# Designing a minibinder for a Streptomyces SRPBCC family protein

The target is an SRPBCC family protein from an unclassified Streptomyces, possibly a single domain of it.

Target sequence: MPDFEFSTHIDAPIERAWSVVSDIGGWPELTPSIDSVESLDTDSVLVGNRFSIKQPKLRQAVWTVTEIREGHSFTWESKSGGITTRGVHALTEENGGVKLTLSVHQSGVLAGIVGVLAGSTTRRYLSLEGNGIKKHSEQAAS

Starting binder sequence: KKLKKQIEELYDLFENGADFESIFEKMYSILEEPDSKKYKKAFRMLYKAYKSGKGGISDDDIIDLMYQMLILMAFDYFNN

Folding the sequences together gives this model.
């Protein structure tokens, strides 16, 4: 069960939405919640590939892809301060388009502290990212 | 201005590898500000975890979280 979740409907084909979601290097252009992305291995969303991501108010974090369902979802993890943060980007087909779901789960002995410090920021950043993905997916629709 | 200097001094403690008691003491003095409720709560949780000695928690884990807290405090006090 995730600690934080944001969902929205995207009026675009799933393939188009996936092309936006999976282009991690392009995310700084679509959301103010991400300052920069650096690919540490390759630019692709592949198991084991790592991305260094800087967000406002937060320390730079390295995210490692741990699971992928090509065209549908990927899962990645970042570890810092005894806390493992797991993020999921998932697309599912629904009436008239796709549902984008962004979720975050934090585990580890100190995970409760992050909720106190940055819970509202995390929730806000998920909505900014999800809405940015929606907007860009729909802007490219013919 | 005085709070900015205190935050800079806390940053220097982290960079110079000061012991936990010195860092906790300095953070506690900074958290006397009225609008620091969430930071006081997080600070108490961190200190309790440190004193409990529960397995799997390294000193580096605690330091990393204290540093993230410092970044958030600096943002709230200087950019809000």
């Amino acid at each position: 069960m995730p600690d934080f979740e944001f969902s929205t409907h995207i009026d675009a084909p799933i393939e188009r939405a996936w092309s936006v979601v999976s282009d991690i290097g392009g995310w700084p252009e679509l959301t103010p919640s991400i300052d920069s992305v650096e690919s540490l291995d390759t630019d692709s969303v592949l198991v084991g590939n790592r991305f260094s991501i800087k967000q406002p108010k937060l320390r730079q974090a390295v995210w490692t892809v741990t699971e992928i369902r090509e065209g549908h979802s990927f899962t990645w993890e970042s570890k810092s301060g005894g806390i493992t943060t797991r993020g999921v980007h998932a697309l599912t087909e629904e009436n008239g388009g796709v549902k984008l779901t962004l979720s975050v789960h934090q585990s580890g002995v100190l995970a409760g502290i992050v909720g106190v410090l940055a819970g509202s920021t995390t929730r806000r950043y998920l909505s900014l990212e999800g809405n940015g993905i929606k907007k860009h997916s729909e802007q490219a629709a013919s | 201005k005085k709070l900015k200097k205190q935050i800079e001094e806390l940053y220097d403690l982290f960079e110079n590898g000061a012991d936990f008691e010195s860092i906790f003491e300095k953070m506690y003095s900074i958290l006397e500000e009225p609008d620091s409720k969430k930071y006081k709560k997080a600070f108490r949780m961190l200190y309790k975890a440190y004193k409990s000695g529960k397995g799997g928690i390294s000193d580096d884990d605690i330091i990393d979280l204290m540093y993230q807290m410092l970044i958030l405090m600096a943002f709230d006090y200087f950019n809000n």

All structures here are computer models, and every effect on binding is predicted from them rather than measured.

## Glutamate in place of Gln68, arginine in place of Leu72

The starting binder is the first parent. Its Gln68, on helix 4, hydrogen-bonds to the backbone of target Lys57 and Arg59, and its Leu72 rests against target Lys57 and Leu117. Which binds more tightly, variant or parent?

Prediction: The parent, by far.

The variant cannot be placed reliably on the target. Glutamate lacks glutamine's hydrogen-bond donor, and arginine brings positive charge near the target's lysine; either could be responsible.

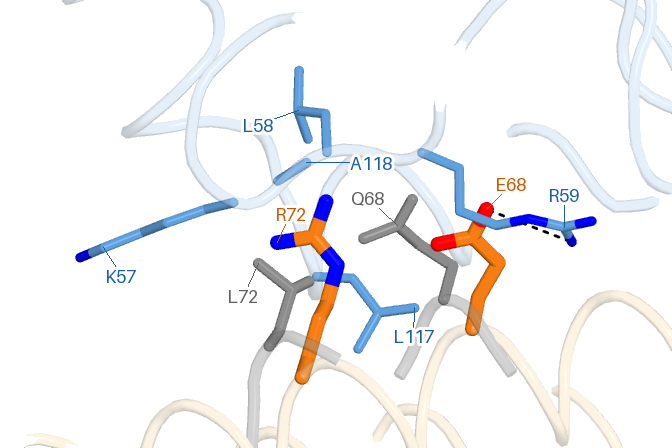
Glutamate in place of Gln68 and arginine in place of Leu72 near target Lys57, Arg59 and Leu117, with old side chains gray, new ones orange and target residues blue. Here and below, any dashes link polar atoms that lie close in one sampled model; the description keeps to bonds found in a majority of the models.

## Arginine in place of Lys41, tyrosine in place of Phe75

The binder's Lys41, on helix 3, touches target Val116, while Phe75, on helix 4, lies against target Lys57. Does binding get better or worse?

Prediction: Most likely neither.

Both new residues keep the same partners, as might be expected when charge and aromatic ring are preserved. The parent stays.

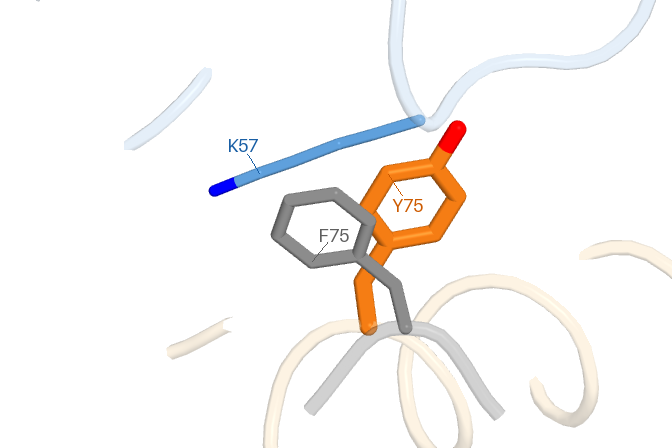
Tyrosine in place of Phe75, beside target Lys57.

## Phenylalanine in place of Leu65, methionine in place of Tyr67

On helix 4, Leu65 meets target Ile83 and Leu110, and Tyr67 leans on target Arg59. Is this variant a stronger or weaker candidate?

Prediction: Neither; it seems equivalent.

Phe65 additionally reaches target Ile113 and Leu117, and Met67 still meets Arg59. However, the binder's Leu46 shifts from target Ile113 to Leu110, and its Met45 leaves target Gly112. Gains and losses may cancel, and the parent stays.

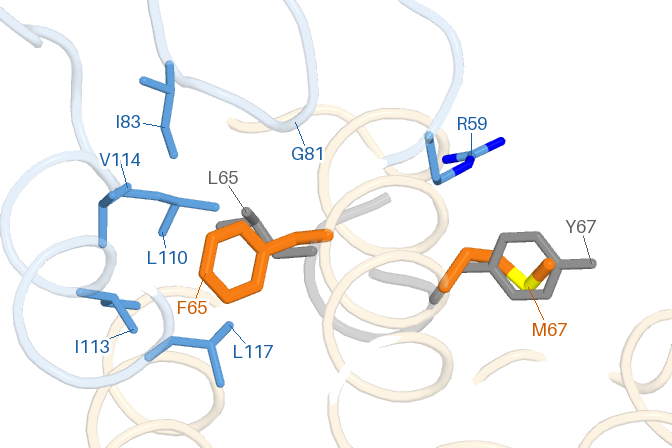
Phenylalanine in place of Leu65 and methionine in place of Tyr67, with target Arg59, Ile83, Leu110, Ile113 and Leu117.

## Valine in place of Ala42

Ala42, on the binder's helix 3, touches Leu117 in a target helix. What happens to affinity?

Prediction: Affinity increases.

Val42 contacts both Val116 and Leu117 of the target. The binder's Leu65 gains target Val114 and its Gln68 gains Leu117, though some contacts elsewhere lapse. A slightly larger nonpolar side chain probably fills the space against this hydrophobic helix better. This variant becomes the parent.

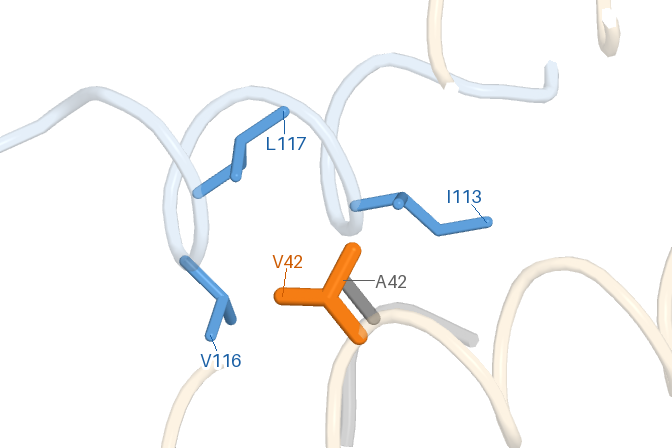
Valine in place of Ala42, with target Ile113, Val116 and Leu117.

## Isoleucine in place of Met69

Met69, on helix 4, also sits against target Leu117. Which holds the target more tightly, variant or parent?

Prediction: The parent, by a wide margin.

Ile69 still touches Leu117, but the binder's Met45, Leu65 and Gln68 lose target Val116, Val114 and Leu117, respectively. Isoleucine branches close to the backbone and may disturb packing that flexible methionine accommodates.

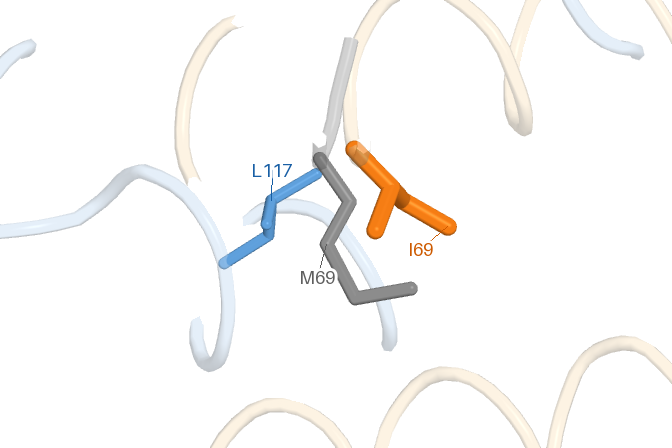
Isoleucine in place of Met69, beside target Leu117.

## Glutamate in place of Gln68

Besides bonding to the backbone of target Lys57 and Arg59, the parent's Gln68 touches target Leu58, Arg59 and Leu117. Does this substitution on its own improve or worsen binding?

Prediction: Much worse, most likely.

No dependable bound arrangement emerges. An acid might seem suited to a basic target loop, but glutamate cannot donate a hydrogen bond to a backbone carbonyl, and partly burying its charge is probably costly. This substitution could by itself account for the first variant's result.

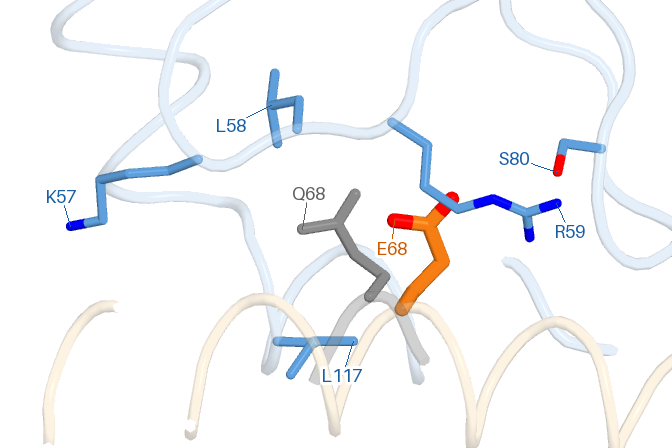
Glutamate in place of Gln68, with target Lys57, Leu58, Arg59 and Leu117.

## Phenylalanine in place of Lys41 and Met45, leucine in place of Gln68, aspartate in place of Phe75

The binder's Lys41 and Met45 touch target Val116, and Met45 also reaches Ile113. Gln68 and Phe75 engage the target loop around Lys57. Would this be a stronger or weaker candidate?

Prediction: Far weaker, it seems.

The model finds no convincing complex. Leucine cannot make Gln68's side-chain hydrogen bonds, a plausible cause, although the added rings or the aspartate could also contribute.

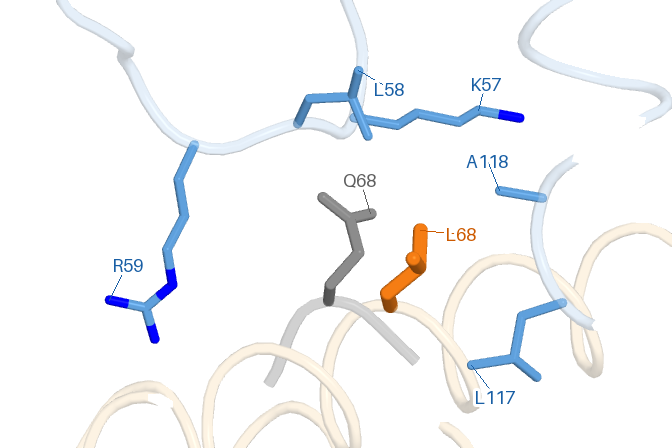
Leucine in place of Gln68, with target Lys57, Leu58, Arg59 and Leu117.

## Leucine in place of Tyr67, tyrosine in place of Phe75

The binder's Tyr67 lies along target Arg59, and its Phe75 along target Lys57. How does affinity respond?

Prediction: Affinity decreases.

Both contacts persist and others appear, so the contacts do not explain the decline. Tyr75 was tolerated earlier, which casts suspicion on Leu67 without isolating it. The parent stays.

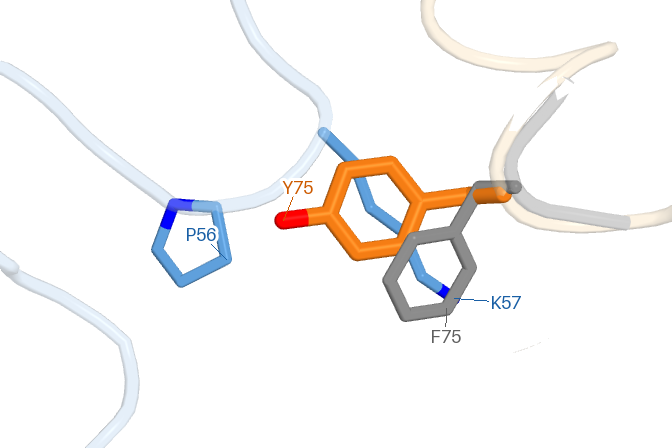
Tyrosine in place of Phe75, with target Pro56 and Lys57.

## Leucine in place of Lys38 and Val42, isoleucine in place of Leu46, alanine in place of Leu72

On helix 3, Lys38 grazes target Val116 and Leu117, Val42 sits against both, and Leu46 meets target Ile113. Leu72 spans target Lys57 and Leu117. Does variant or parent bind more tightly?

Prediction: The parent, by a long way.

The variant has no trustworthy placement. Leu42 may crowd the target helix while Ala72 leaves a gap, but the substitutions cannot be judged separately.

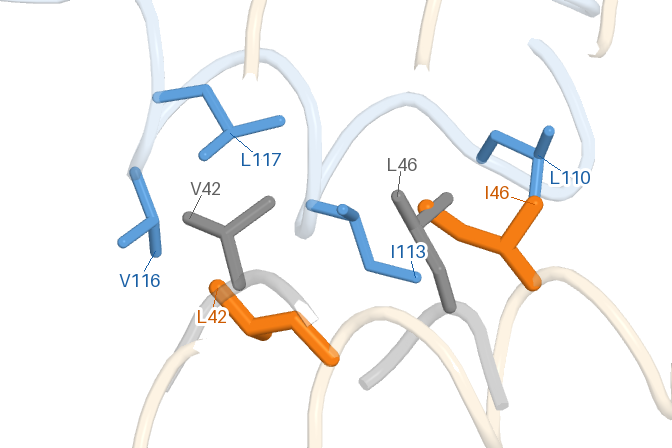
Leucine in place of Val42 and isoleucine in place of Leu46, with target Leu110, Ile113, Val116 and Leu117.

## Serine in place of Val42

The parent's Val42 nestles against target Val116 and Leu117. Is binding better or worse with serine?

Prediction: Worse, most likely.

Ser42 touches only Leu117, and the binder's Leu65 loses target Val114, undoing gains that came with valine. A small polar group appears to cover this hydrophobic patch poorly, so valine stays.

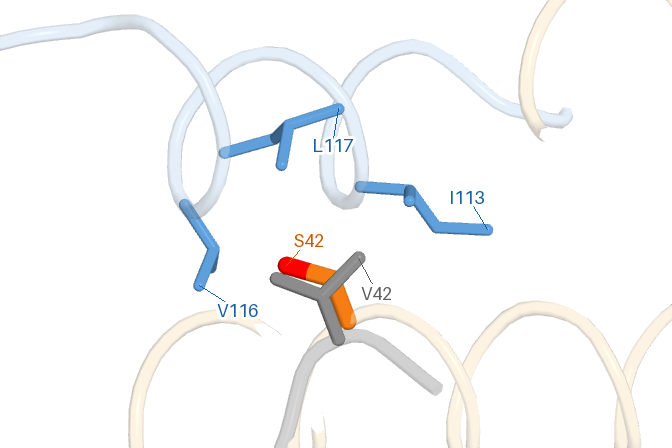
Serine in place of Val42, with target Ile113, Val116 and Leu117.

## Tyrosine in place of Leu65, glutamate in place of Met69

The binder's Leu65 now contacts target Gly81, Leu110 and Val114, while its Met69 meets target Leu117. Is the variant a stronger or weaker candidate?

Prediction: Much weaker, it seems.

Its position on the target becomes uncertain. Both substitutions bring polar groups into nonpolar surroundings. Since a ring was tolerated at position 65 earlier, the charge at 69 is the likelier culprit, though tyrosine's hydroxyl could also matter.

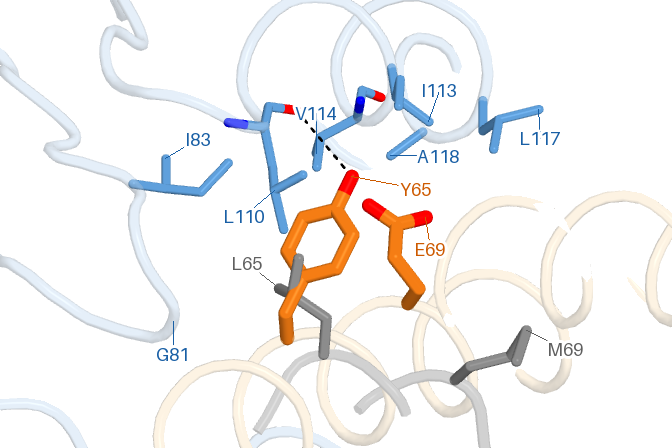
Tyrosine in place of Leu65 and glutamate in place of Met69, with target Gly81, Leu110, Val114 and Leu117.

## Histidine in place of Gln68, alanine in place of Leu72

The binder's Gln68 bonds to the backbone of target Lys57 and Arg59, and one helical turn away Leu72 touches target Lys57 and Leu117. What is the effect on affinity?

Prediction: Affinity falls sharply.

No credible complex is modelled. Histidine can form hydrogen bonds, but its ring may not reproduce glutamine's geometry, and alanine gives up most of leucine's bulk. Either could be the cause.

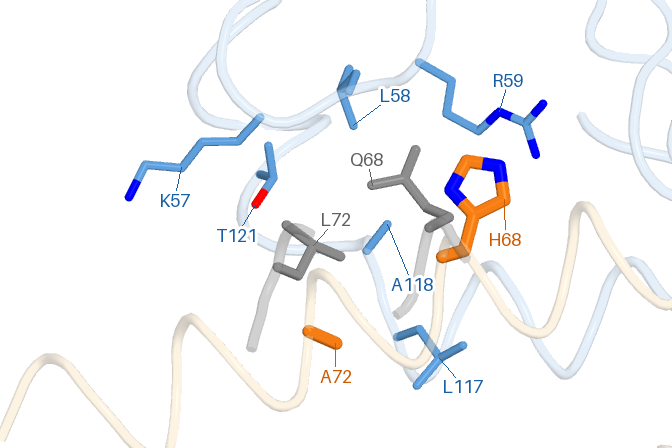
Histidine in place of Gln68 and alanine in place of Leu72, with target Lys57, Leu58, Arg59 and Leu117.

## Tyrosine in place of Ile62 and Phe75, methionine in place of Leu72, serine in place of Ala74

Along helix 4, Ile62 only brushes target Leu110, Leu72 touches target Lys57 and Leu117, and Phe75 meets Lys57. Ala74 has no lasting target contact. Which binds more tightly, variant or parent?

Prediction: The variant.

Tyr62 settles against Leu110, Met72 extends to target Ala118, and Tyr75 adds target Pro56; Ser74 remains out of contact. The binder's Asp76 gains a salt bridge with Lys57, and its Lys38 a hydrogen bond to the Leu117 backbone. Broader coverage probably outweighs the contacts lost elsewhere, though no single substitution can be credited. All four are carried forward.

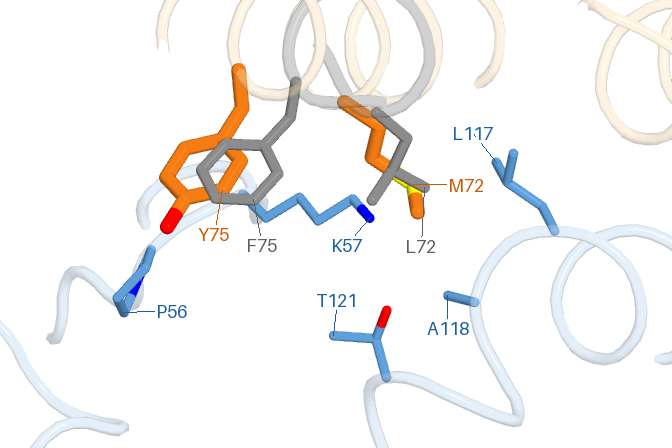
Methionine in place of Leu72 and tyrosine in place of Phe75, with target Pro56, Lys57, Leu117 and Ala118.

## Proline in place of Tyr39, glutamate in place of Asp76

Tyr39, on helix 3, rests on target Leu117, and Asp76, on helix 4, pairs with target Lys57. Does binding improve or worsen?

Prediction: It most likely worsens.

Neither replacement keeps a steady target contact, and the binder's Lys38 loses its hydrogen bond. Proline removes the ring and may distort the helix, while the longer glutamate may misplace its charge. The parent stays.

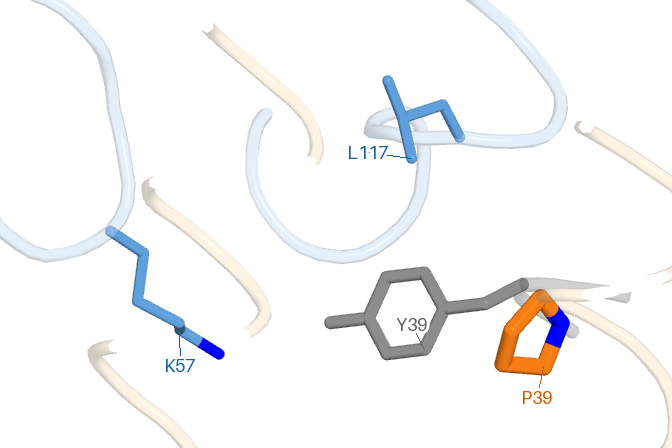
Proline in place of Tyr39, with target Lys57 and Leu117.

## Histidine in place of Val42

Val42 still lies against target Val116 and Leu117 in the current parent. Would histidine make a stronger or weaker candidate?

Prediction: Weaker, it seems.

His42 touches both residues and hydrogen-bonds to their backbone. Yet the binder's Lys41 and Met45 lose Val116, and its Lys38 loses the bond to Leu117. The larger polar ring probably displaces its neighbors, costing more than its new bonds return. Valine stays.

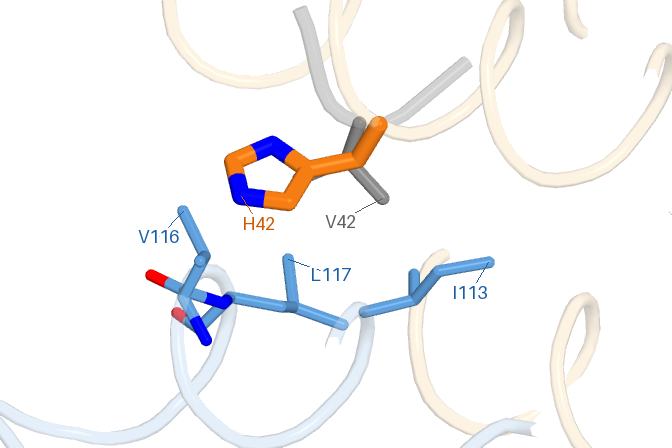
Histidine in place of Val42, with target Ile113, Val116 and Leu117.

## Arginine in place of Tyr39, phenylalanine in place of Leu46

The binder's Tyr39 covers target Leu117, whereas its Leu46 now only skims target Ile113. What becomes of affinity?

Prediction: Affinity decreases.

Arg39 makes no lasting contact, and Phe46 merely grazes target Leu110 and Ile113. The binder's Lys38 shifts to target Val116, which Lys41 and Met45 lose. Both variants lacking Tyr39 fare worse, suggesting its ring matters, though neither tests it alone. The parent stays.

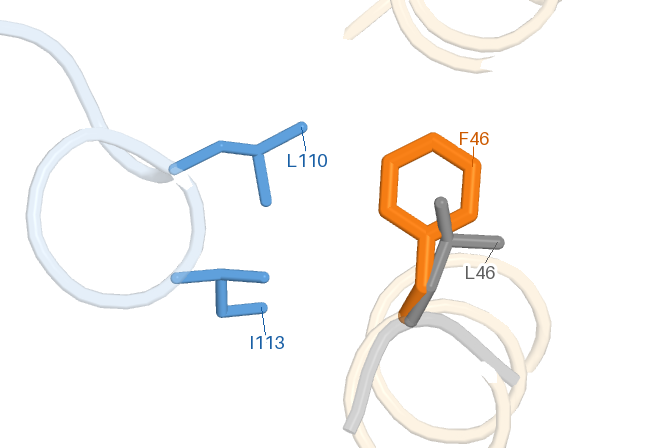
Phenylalanine in place of Leu46, with target Leu110 and Ile113.

## Glutamate in place of Lys5, valine in place of Ile57

Lys5, on the binder's helix 1, has no steady target contact. Ile57, in a binder loop, touches target Val109. Is variant or parent the tighter binder?

Prediction: The variant.

Val57 meets both Val109 and Leu110 of the target, perhaps because the smaller side chain lets the loop sit closer. Glu5 makes no steady contact, but an indirect effect of its charge cannot be excluded. Both are carried forward.

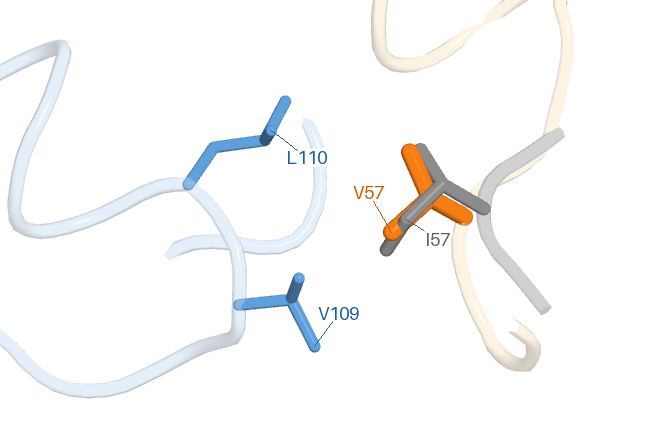
Valine in place of Ile57, with target Val109 and Leu110.

## Leucine in place of Lys38, valine in place of Leu65

The binder's Lys38 hydrogen-bonds to the backbone of target Leu117, and its Leu65 touches target Ile113. Does binding get better or worse?

Prediction: Better, most likely.

Leu38 trades the hydrogen bond for nonpolar contact with target Val116. Val65 meets target Val114, and the binder's Leu46 regains Ile113. Together they may seat the hydrophobic target helix more snugly. Leu38 also appeared in a much weaker variant, so its companions evidently matter. Both substitutions are kept.

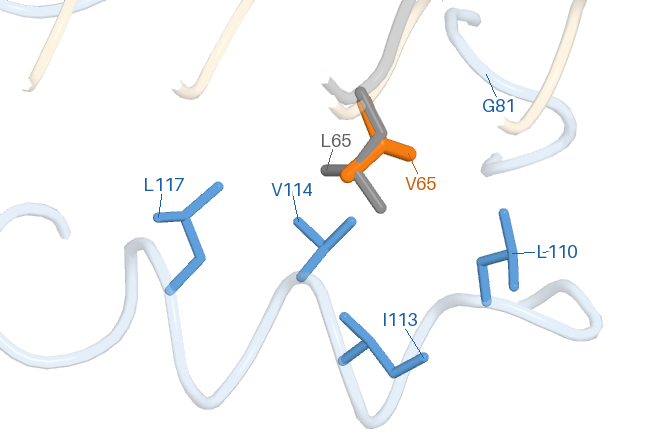
Valine in place of Leu65, with target Leu110, Ile113, Val114 and Leu117.

## The overall best design

This last variant is the best overall, with a confidently modelled interface and far better predicted binding than the starting design. It carries Glu5, Leu38, Val42, Val57, Tyr62, Val65, Met72, Ser74 and Tyr75.

Final sequence: KKLKEQIEELYDLFENGADFESIFEKMYSILEEPDSKLYKKVFRMLYKAYKSGKGGVSDDDYIDVMYQMLIMMSYDYFNN

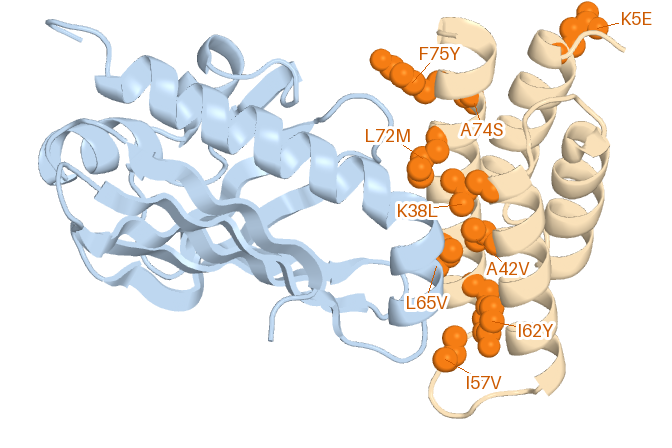
The whole final complex, with the target pale blue, the binder pale orange and side chains that differ from the start as orange spheres.

## What this target wants from a binder

The predictions favor well-fitted nonpolar side chains against the target's hydrophobic stretch from Val109 to Ala118. Binder positions 38, 39, 42, 45, 46, 57, 62, 65, 69 and 72 supply them. The clearest preferences, from single substitutions, are valine at 42 and methionine over isoleucine at 69. Tyr39, Leu38, Val57, Tyr62, Val65 and Met72 are supported only by combined changes.

At the target's Pro56 to Arg59 loop, the predictions favor the neutral amide of binder Gln68 bonding to the backbone. Around it, binder Tyr67 and Tyr75 lie against target Arg59 and Lys57, while Asp64 and Asp76 form the respective salt bridges. Binder Asp61 also bonds to the backbone of target Gly82.

They disfavor replacing Gln68, even with glutamate, and putting serine or histidine at 42. Variants with charge at 39, 69 or 72, or alanine at 72, also fare poorly, although always alongside other substitutions. An added contact is no sure gain when neighboring residues lose theirs.